# Fitting an antibody Fv to Bartonella TraD

This site on the Bartonella conjugal transfer protein TraD posed a mixed chemical problem. Methionine, isoleucine and alanine sat on helices among aspartates and lysines, so a binder had to cover nonpolar surface while leaving nearby charges either paired or in water.

Target sequence: MNDKIRRKDAREKIILGGLVVKAGLREANKSFILGCLIHASKLDETSKEYKDFEKTGKDAFADMRIANDK

Starting Fv: VH: QVQLLQSGAELVRPGASVTLSCKASGYTFTGALMHWVKQTPVRGLDWIGAFIPNTGQTASNQKVKGRAILTADKSSSTAYMELRSLTSEDSAVYYCTRRNYGIGFDVWGTGTTVTVSS VL: DVLMTQTPLSLPVSLGGQASISCRSSQSLLDDDAKTYFEWYLQKPGQSPKLLIYKVSNRASGVPDRFSGSGSGTDFTLKISRVETEDLGVYYCFQALQLPVTFGGGTKLEIK

Backbone model:
């Protein structure tokens, strides 16, 4: 069993879970969260909806950089 | 419809602390960031700090770092700023303002006047 | 800290005339994404500030098209055509690229 692979996998899951928290969904119903993500996974990357989601995420990261107070 | 209602005027003595409140309504409190801005006639608008409701993380201007404590109560959609060790230079109008992602400070509170009288 | 310098400090105009307000930052506001988080705010007498322009040139909701923003890098301009009495007050530029986020010193628009 390779502990490097397990630790990398755990870190990636924590980072992705952090996005749920950043979105304000920490206390939301898990079925609702999964449903949102399944819906998003069906979007064509060239579609307007996908690009709008990506733009929203980029703007949120930019505004949230205040947490990097250095 | 979207409103930020701030607590009333404060008259305090030097060295004391004050806590200002900012109650949000008309939008999902965790859907935006909350900022605090100071205004005086001489220096105009000065940024104090920000609070991320979703993560609880904060940042503050170094000018007030260690004296300004930013918190919130998500269940009441209310943001708080505690300002400690007050001096006459802290006499100002203090605004809370919502930062909407990718837009800016699109909603401002009514302002709270703090007077520090020695 | 990024210093935001506005000119003029006071700008008298005639009703129906044009106004132009300049803001210069002490550092470039371009980042790797070439996005510029630069905004204009108006504070009317006795009121809280109000967002007018975001990302240099986008009008906020409800802001008339006689307001226009432009610029890049360190130099930014707000133009107001056909000035009305409701436009009177103090205009502030603002940058949100670097902490601490900073406002300009203000430009007071007033009627001659």
């Amino acid at each position: 069993m390779n502990d490097k692979i397990r630790r990398k996998d755990a870190r990636e899951k924590i980072i992705l879970g952090g996005l749920v928290v950043k979105a304000g969904l920490r206390e939301a119903n898990k079925s609702f969260i999964l449903g949102c993500l399944i819906h998003a996974s069906k979007l064509d990357e060239t579609s307007k909806e996908y690009k709008d989601f990506e733009k929203t995420g980029k703007d949120a990261f930019a505004d949230m950089r205040i947490a990097n107070d250095k | 419809q979207v409103q930020l209602l701030q607590s009333g005027a404060e008259l305090v003595r030097p060295g004391a602390s004050v806590t200002l409140s900012c109650k949000a309504s008309g939008y999902t409190f965790t859907g935006a960031l909350m900022h605090w801005v100071k205004q005086t006639p001489v220096r105009g608008l000065d940024w104090i700090g920000a609070f991320i409701p979703n993560t609880g993380q904060t940042a503050s201007n170094q000018k007030v770092k260690g004296r300004a404590i930013l918190t919130a109560d998500k269940s009441s959609s209310t943001a708080y700023m505690e300002l400690r060790s007050l001096t006459s230079e802290d006499s100002a109008v203090y605004y809370c303002t919502r930062r909407n992602y990718g837009i800016g400070f699109d909603v401002w509170g009514t302002g709270t006047t703090v007077t520090v009288s020695s | 800290d990024v210093l935001m310098t506005q000119t003029p400090l006071s700008l008298p105009v005639s009703l129906g005339g044009q106004a132009s307000i300049s803001c210069r930052s002490s550092q470039s506001l371009l980042d790797d994404d070439a996005k510029t988080y630069f905004e204009w705010y108006l504070q009317k007498p006795g009121q809280s500030p109000k967002l007018l322009i975001y990302k240099v040139s986008n009008r906020a909701s409800g802001v008339p098209d006689r307001f226009s923003g432009s610029g890049s890098g360190t130099d930014f301009t707000l133009k107001i055509s056909r000035v009305e009495t409701e436009d009177l007050g103090v205009y502030y530029c603002f940058q949100a690229l670097q902490l601490p986020v900073t406002f300009g010193g203000g430009t007071k628009l007033e009627i001659k």

Numbering runs sequentially along each chain, without an antibody scheme. All structures and binding effects here were a model's predictions, presumably reasonable but not measured. Each mutant was compared with its parent, the best design up to that point.

## The CDR3 loops

The first mutant, heavy-chain G104T, replaced a CDR-H3 glycine that had no consistent contact with TraD. Predicted binding was greatly reduced. The Fv could not be placed reliably, so contacts offered no explanation, though a branched side chain may have distorted the loop.

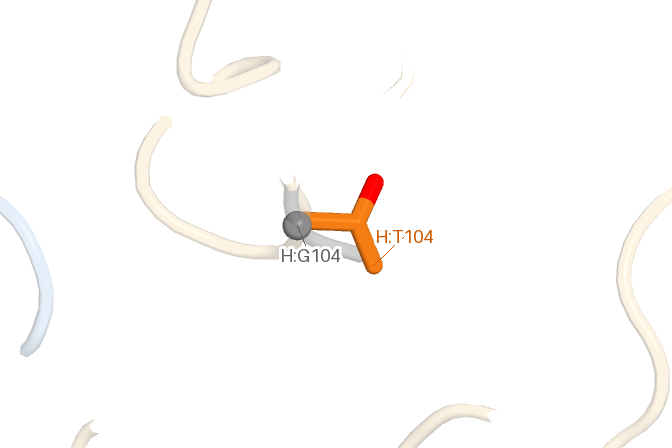
Heavy-chain G104T overlaid on the parent's pose, with the old residue gray, the new one orange and no target residue (blue in these close-ups) near enough to draw. The close-ups each come from a single predicted structure, whose polar contacts are dashed; a bond that most other predictions lack is treated as absent in the text.

Light-chain L97Y changed a CDR-L3 leucine that grazed target R65. The predicted outcome was a large improvement, and this mutant became the parent. The tyrosine only brushed target R65 and I66, but heavy-chain Q57 gained packing and a hydrogen bond with target N68, and heavy-chain T58 formed a backbone-to-backbone hydrogen bond with target D69. The benefit was probably indirect, through a shift in how TraD lay against CDR-H2.

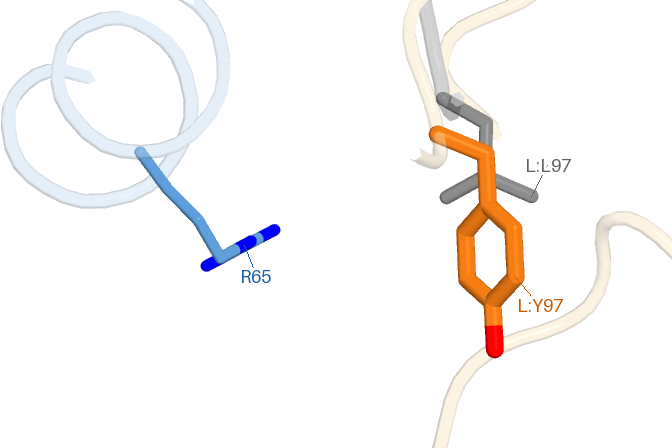
Light-chain L97Y beside target R65.

## Around the target's D63 to D69 stretch

Heavy-chain I52Y replaced the CDR-H2 isoleucine that rested against target M64 and A67. What it produced was far weaker predicted binding. No dependable complex emerged, suggesting that this nonpolar patch suited isoleucine's shape better than a long ring with a polar tip.

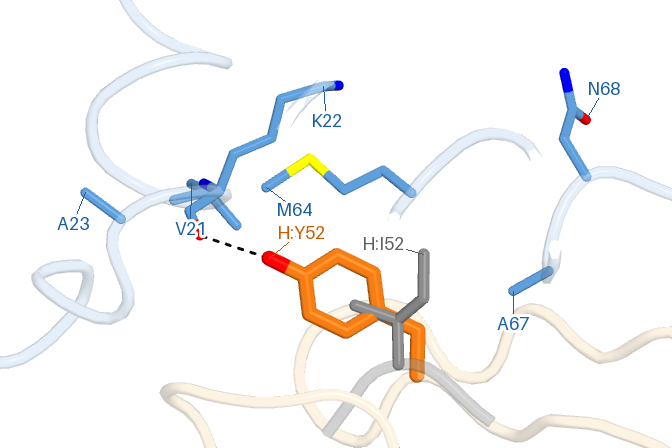
Heavy-chain I52Y among target V21, K22, A23, M64, A67 and N68.

In CDR-H3, heavy-chain G102E altered a glycine whose backbone hydrogen-bonded to target D63. Modelled binding fell sharply, and the Fv's placement became uncertain. Adding a side chain may have crowded that close approach or changed the backbone conformation it needed.

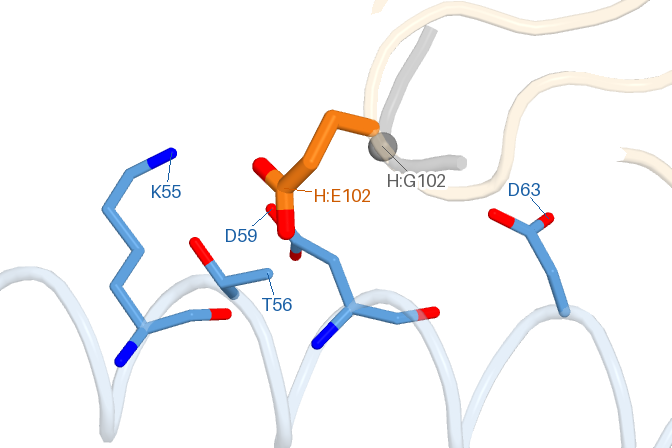
Heavy-chain G102E overlaid on the parent's pose, with target K55, T56, D59 and D63.

Heavy-chain I52D put an aspartate where isoleucine lay against target M64 and A67. The computed outcome was a steep decline, with no trustworthy binding geometry. Burying a charge there would be costly, and taken with the tyrosine result, this pointed to a need for well-fitted aliphatic packing.

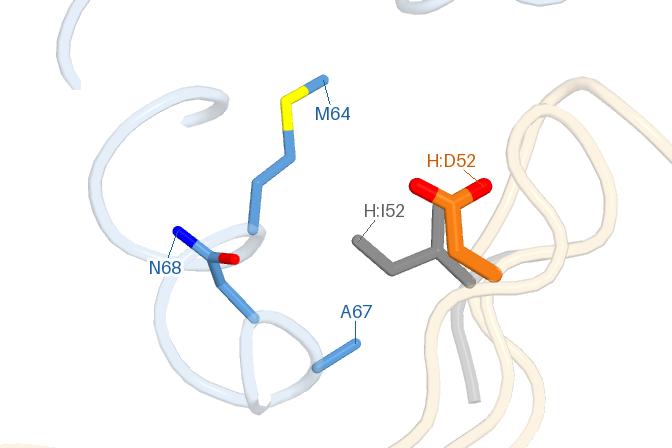
Heavy-chain I52D with target M64, A67 and N68.

Heavy-chain A59K changed a CDR-H2 alanine that nestled against target A67, N68 and D69 and shared a backbone hydrogen bond with that A67. It produced much weaker predicted binding, and the model settled on no convincing complex. Lysine could in principle have paired with target D69, but it was probably too long for a spot where the backbones met.

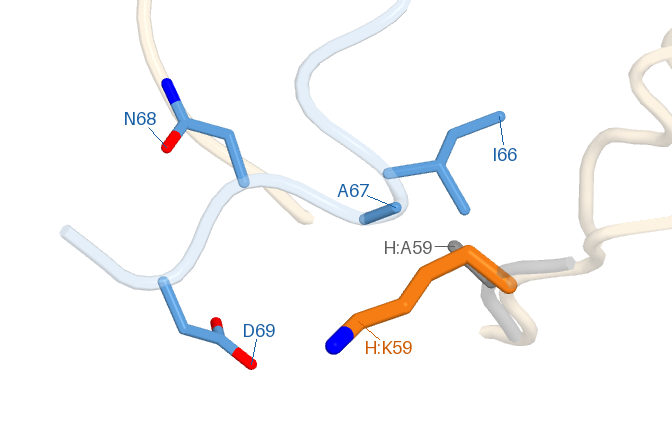
Heavy-chain A59K with target I66, A67, N68 and D69.

Heavy-chain G102R placed a positive charge at the glycine that bonded through its backbone to target D63. Expected binding was greatly reduced, and no reliable pose was found. Since both charges had now fared badly beside this acidic surface, the loss of glycine itself looked like the cause.

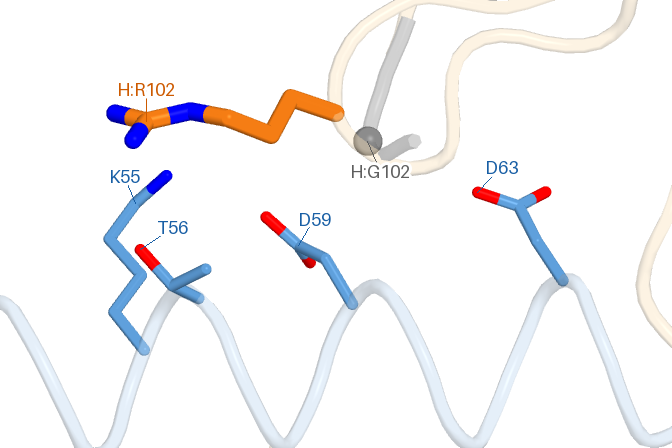
Heavy-chain G102R overlaid on the parent's pose, with target K55, T56, D59 and D63.

In CDR-H1, heavy-chain H35R replaced a histidine in marginal contact with target I66 and A67. The outcome was a large decline in predicted binding, leaving the complex poorly defined. A long, charged side chain probably found neither room nor a partner against those nonpolar residues.

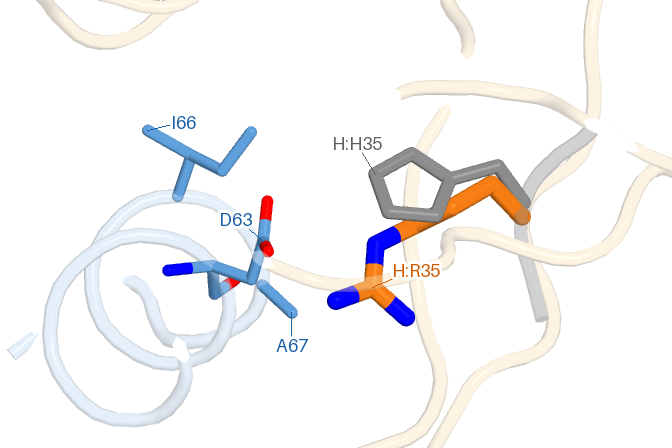
Heavy-chain H35R overlaid on the parent's pose, with target D63, I66 and A67.

Heavy-chain T58S removed a methyl group from the CDR-H2 threonine whose backbone paired with that of target D69. What followed was far weaker modelled binding. The serine kept no stable contact, heavy-chain Q57 let go of target N68, and heavy-chain A59 lost its backbone bond to target A67. A new hydrogen bond from the light-chain A96 backbone to target R65 did not compensate. Threonine's branching favors extended backbones and may have kept this segment aligned with TraD.

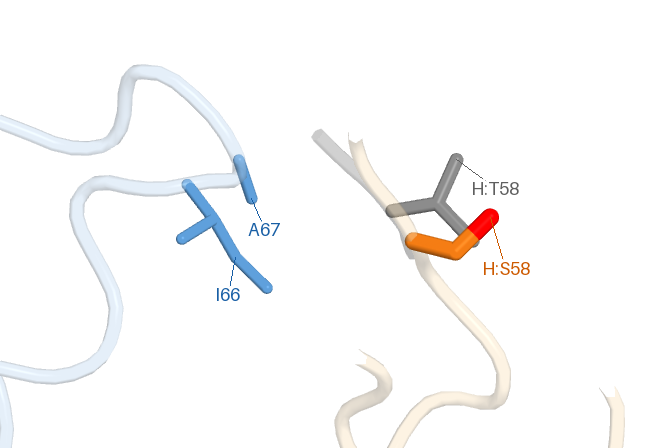
Heavy-chain T58S with target I66 and A67.

Heavy-chain N100F replaced a CDR-H3 asparagine that only skimmed target D63. Predicted binding dropped steeply. Phenylalanine touched that aspartate just as lightly, while heavy-chain A50 and Q57 lost their packing against target A67 and N68, respectively, and heavy-chain T58 lost its bond to target D69. The ring may have reshaped CDR-H3 enough to unseat TraD from CDR-H2.

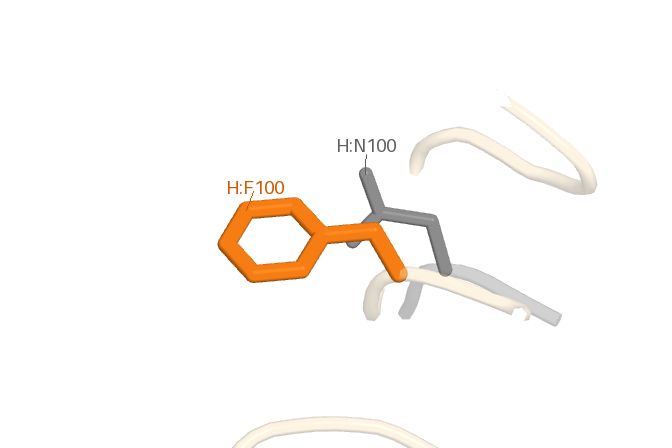
Heavy-chain N100F, with no target residue near enough to draw.

Heavy-chain A50G took away the CDR-H2 methyl group that sat against target A67. The computed outcome was an improvement, and this mutant, still carrying light-chain L97Y, became the parent. Glycine hardly reached target A67, but heavy-chain H35 now packed against both it and target I66. Light-chain Y37 lost its hydrogen bond to target D59. The extra space presumably let the helix settle onto the histidine, outweighing that loss.

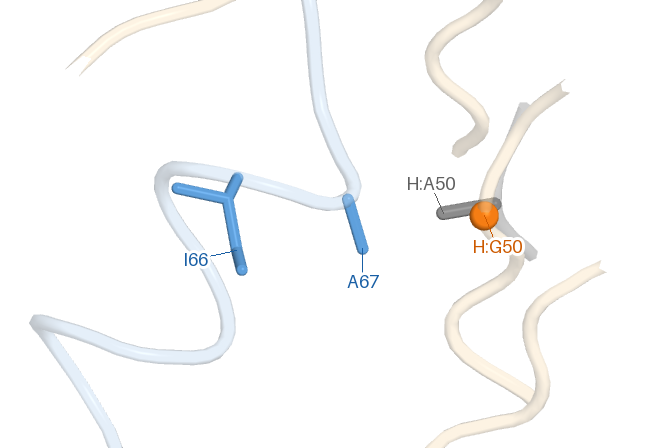
Heavy-chain A50G with target I66 and A67.

## The target's K22 edge and its aspartates

Heavy-chain T55Y enlarged a CDR-H2 threonine that leaned on target K22. It produced weaker predicted binding, although the tyrosine kept that contact and also reached target V21. The contacts did not explain the decline, but a small polar residue may simply have suited this edge better.

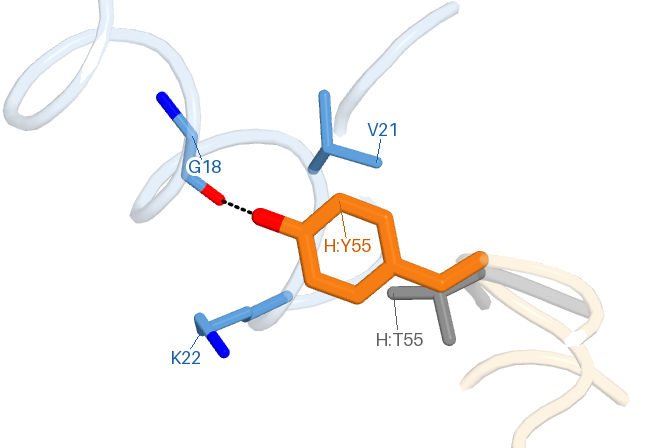
Heavy-chain T55Y with target G18, V21 and K22.

Heavy-chain R99Y replaced the CDR-H3 arginine that formed a salt bridge with target D63 and lay against both that residue and target I66. Modelled binding was greatly reduced, with no credible placement of the Fv. Tyrosine could offer packing but no positive charge, which likely left the aspartate without its main partner.

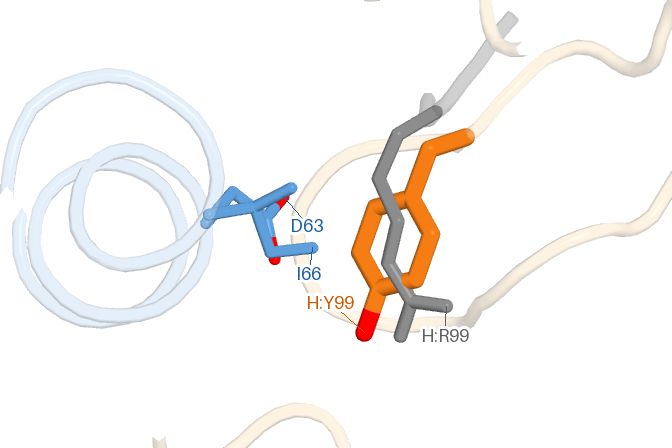
Heavy-chain R99Y with target D63 and I66.

Heavy-chain A59D introduced an acid at the alanine tucked against target A67, N68 and D69. The predicted outcome was a large decline. The aspartate sat near the like charge of target D69, which lost its backbone bond to heavy-chain T58. Heavy-chain H35 and Q57 also lost packing against target A67 and N68, respectively, while the light-chain A96 and Y97 backbones gained hydrogen bonds to target R65. Repulsion probably contributed, but the lysine result suggested that small size mattered too.

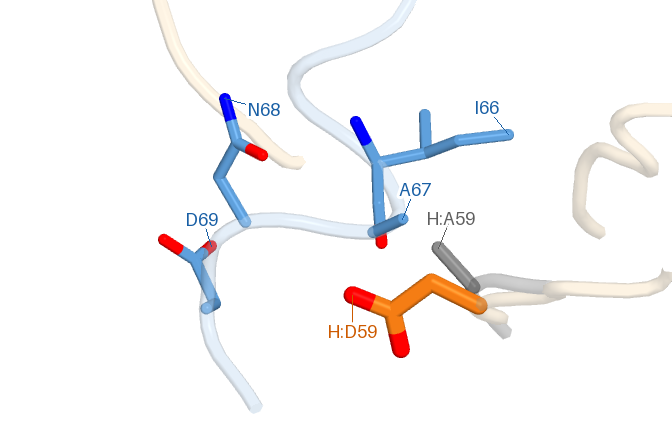
Heavy-chain A59D with target I66, A67, N68 and D69.

Heavy-chain T55V swapped a hydroxyl for a methyl on the threonine touching target K22. What it produced was weaker computed binding. Valine contacted target V21 and K22, and the light-chain Y97 backbone gained a hydrogen bond to target R65, but heavy-chain L33 lost its packing against target M64. As with tyrosine, reaching further along the helix brought no net benefit. Threonine's compact polarity may have mattered, although no hydrogen bond to TraD accounted for it.

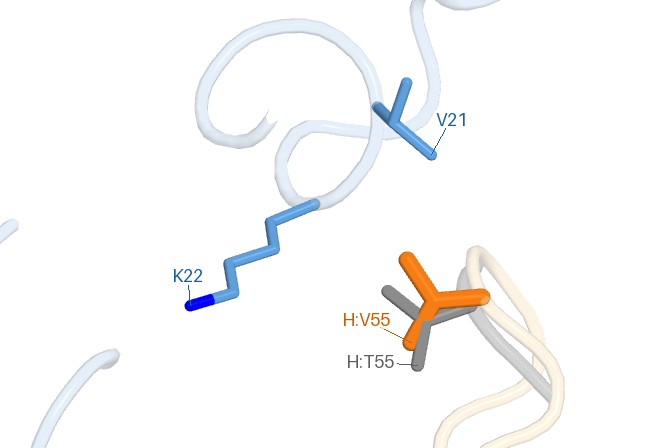
Heavy-chain T55V with target V21 and K22.

Heavy-chain G102N added a neutral amide to the glycine whose backbone engaged target D63. Predicted binding was greatly reduced, and the pose could not be established. Acidic, basic and neutral replacements had all fared alike, which implied a need for glycine's size or backbone freedom.

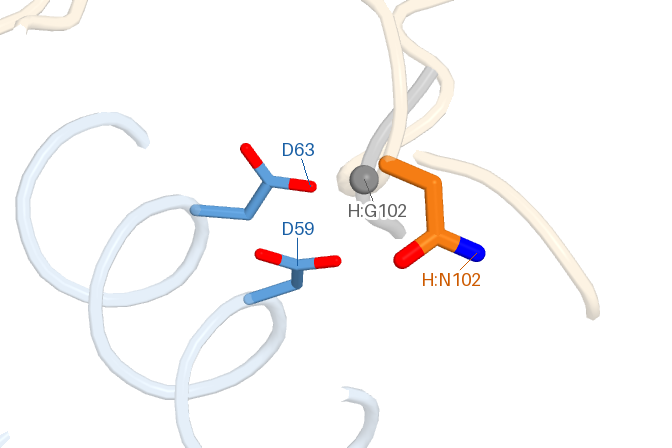
Heavy-chain G102N with target D59 and D63.

## The interface as a whole

The best design combined light-chain L97Y with heavy-chain A50G. It was predicted to bind far better than the starting Fv, with moderate confidence in the modelled interface.

Final Fv: VH: QVQLLQSGAELVRPGASVTLSCKASGYTFTGALMHWVKQTPVRGLDWIGGFIPNTGQTASNQKVKGRAILTADKSSSTAYMELRSLTSEDSAVYYCTRRNYGIGFDVWGTGTTVTVSS VL: DVLMTQTPLSLPVSLGGQASISCRSSQSLLDDDAKTYFEWYLQKPGQSPKLLIYKVSNRASGVPDRFSGSGSGTDFTLKISRVETEDLGVYYCFQAYQLPVTFGGGTKLEIK

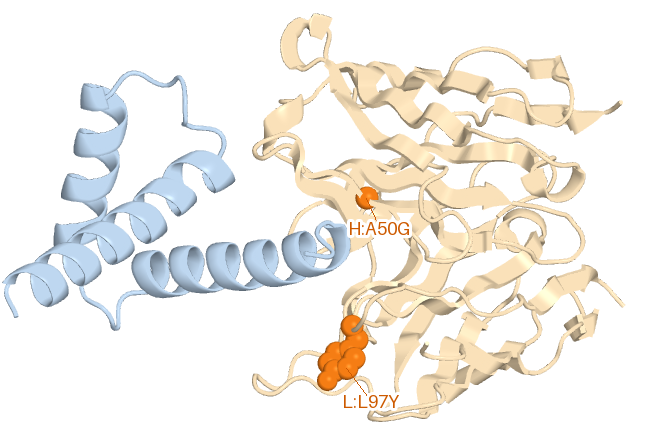
The final complex, with TraD pale blue, the Fv pale orange and the mutated positions as orange spheres.

The predictions favored a binder that met target D63 with an arginine at heavy-chain 99 and a glycine backbone at heavy-chain 102. Heavy-chain L33 and Y101, both untested, covered that aspartate and target M64. The nonpolar patch of target M64, I66 and A67 was best matched by heavy-chain isoleucine at 52, histidine at 35 and glycine at 50, with light-chain L99 and V101 also against target I66.

Along target A67 to D69, the predictions favored backbone pairing, supported by a branched threonine at heavy-chain 58 and a small alanine at heavy-chain 59. Tyrosine at light-chain 97 appeared to help indirectly, and threonine remained the preferred residue at heavy-chain 55, beside target K22.

They argued against bulk or charge where the backbones met, against charge on the nonpolar patch, and against enlarging heavy-chain N100 or G104, however little those residues touched TraD.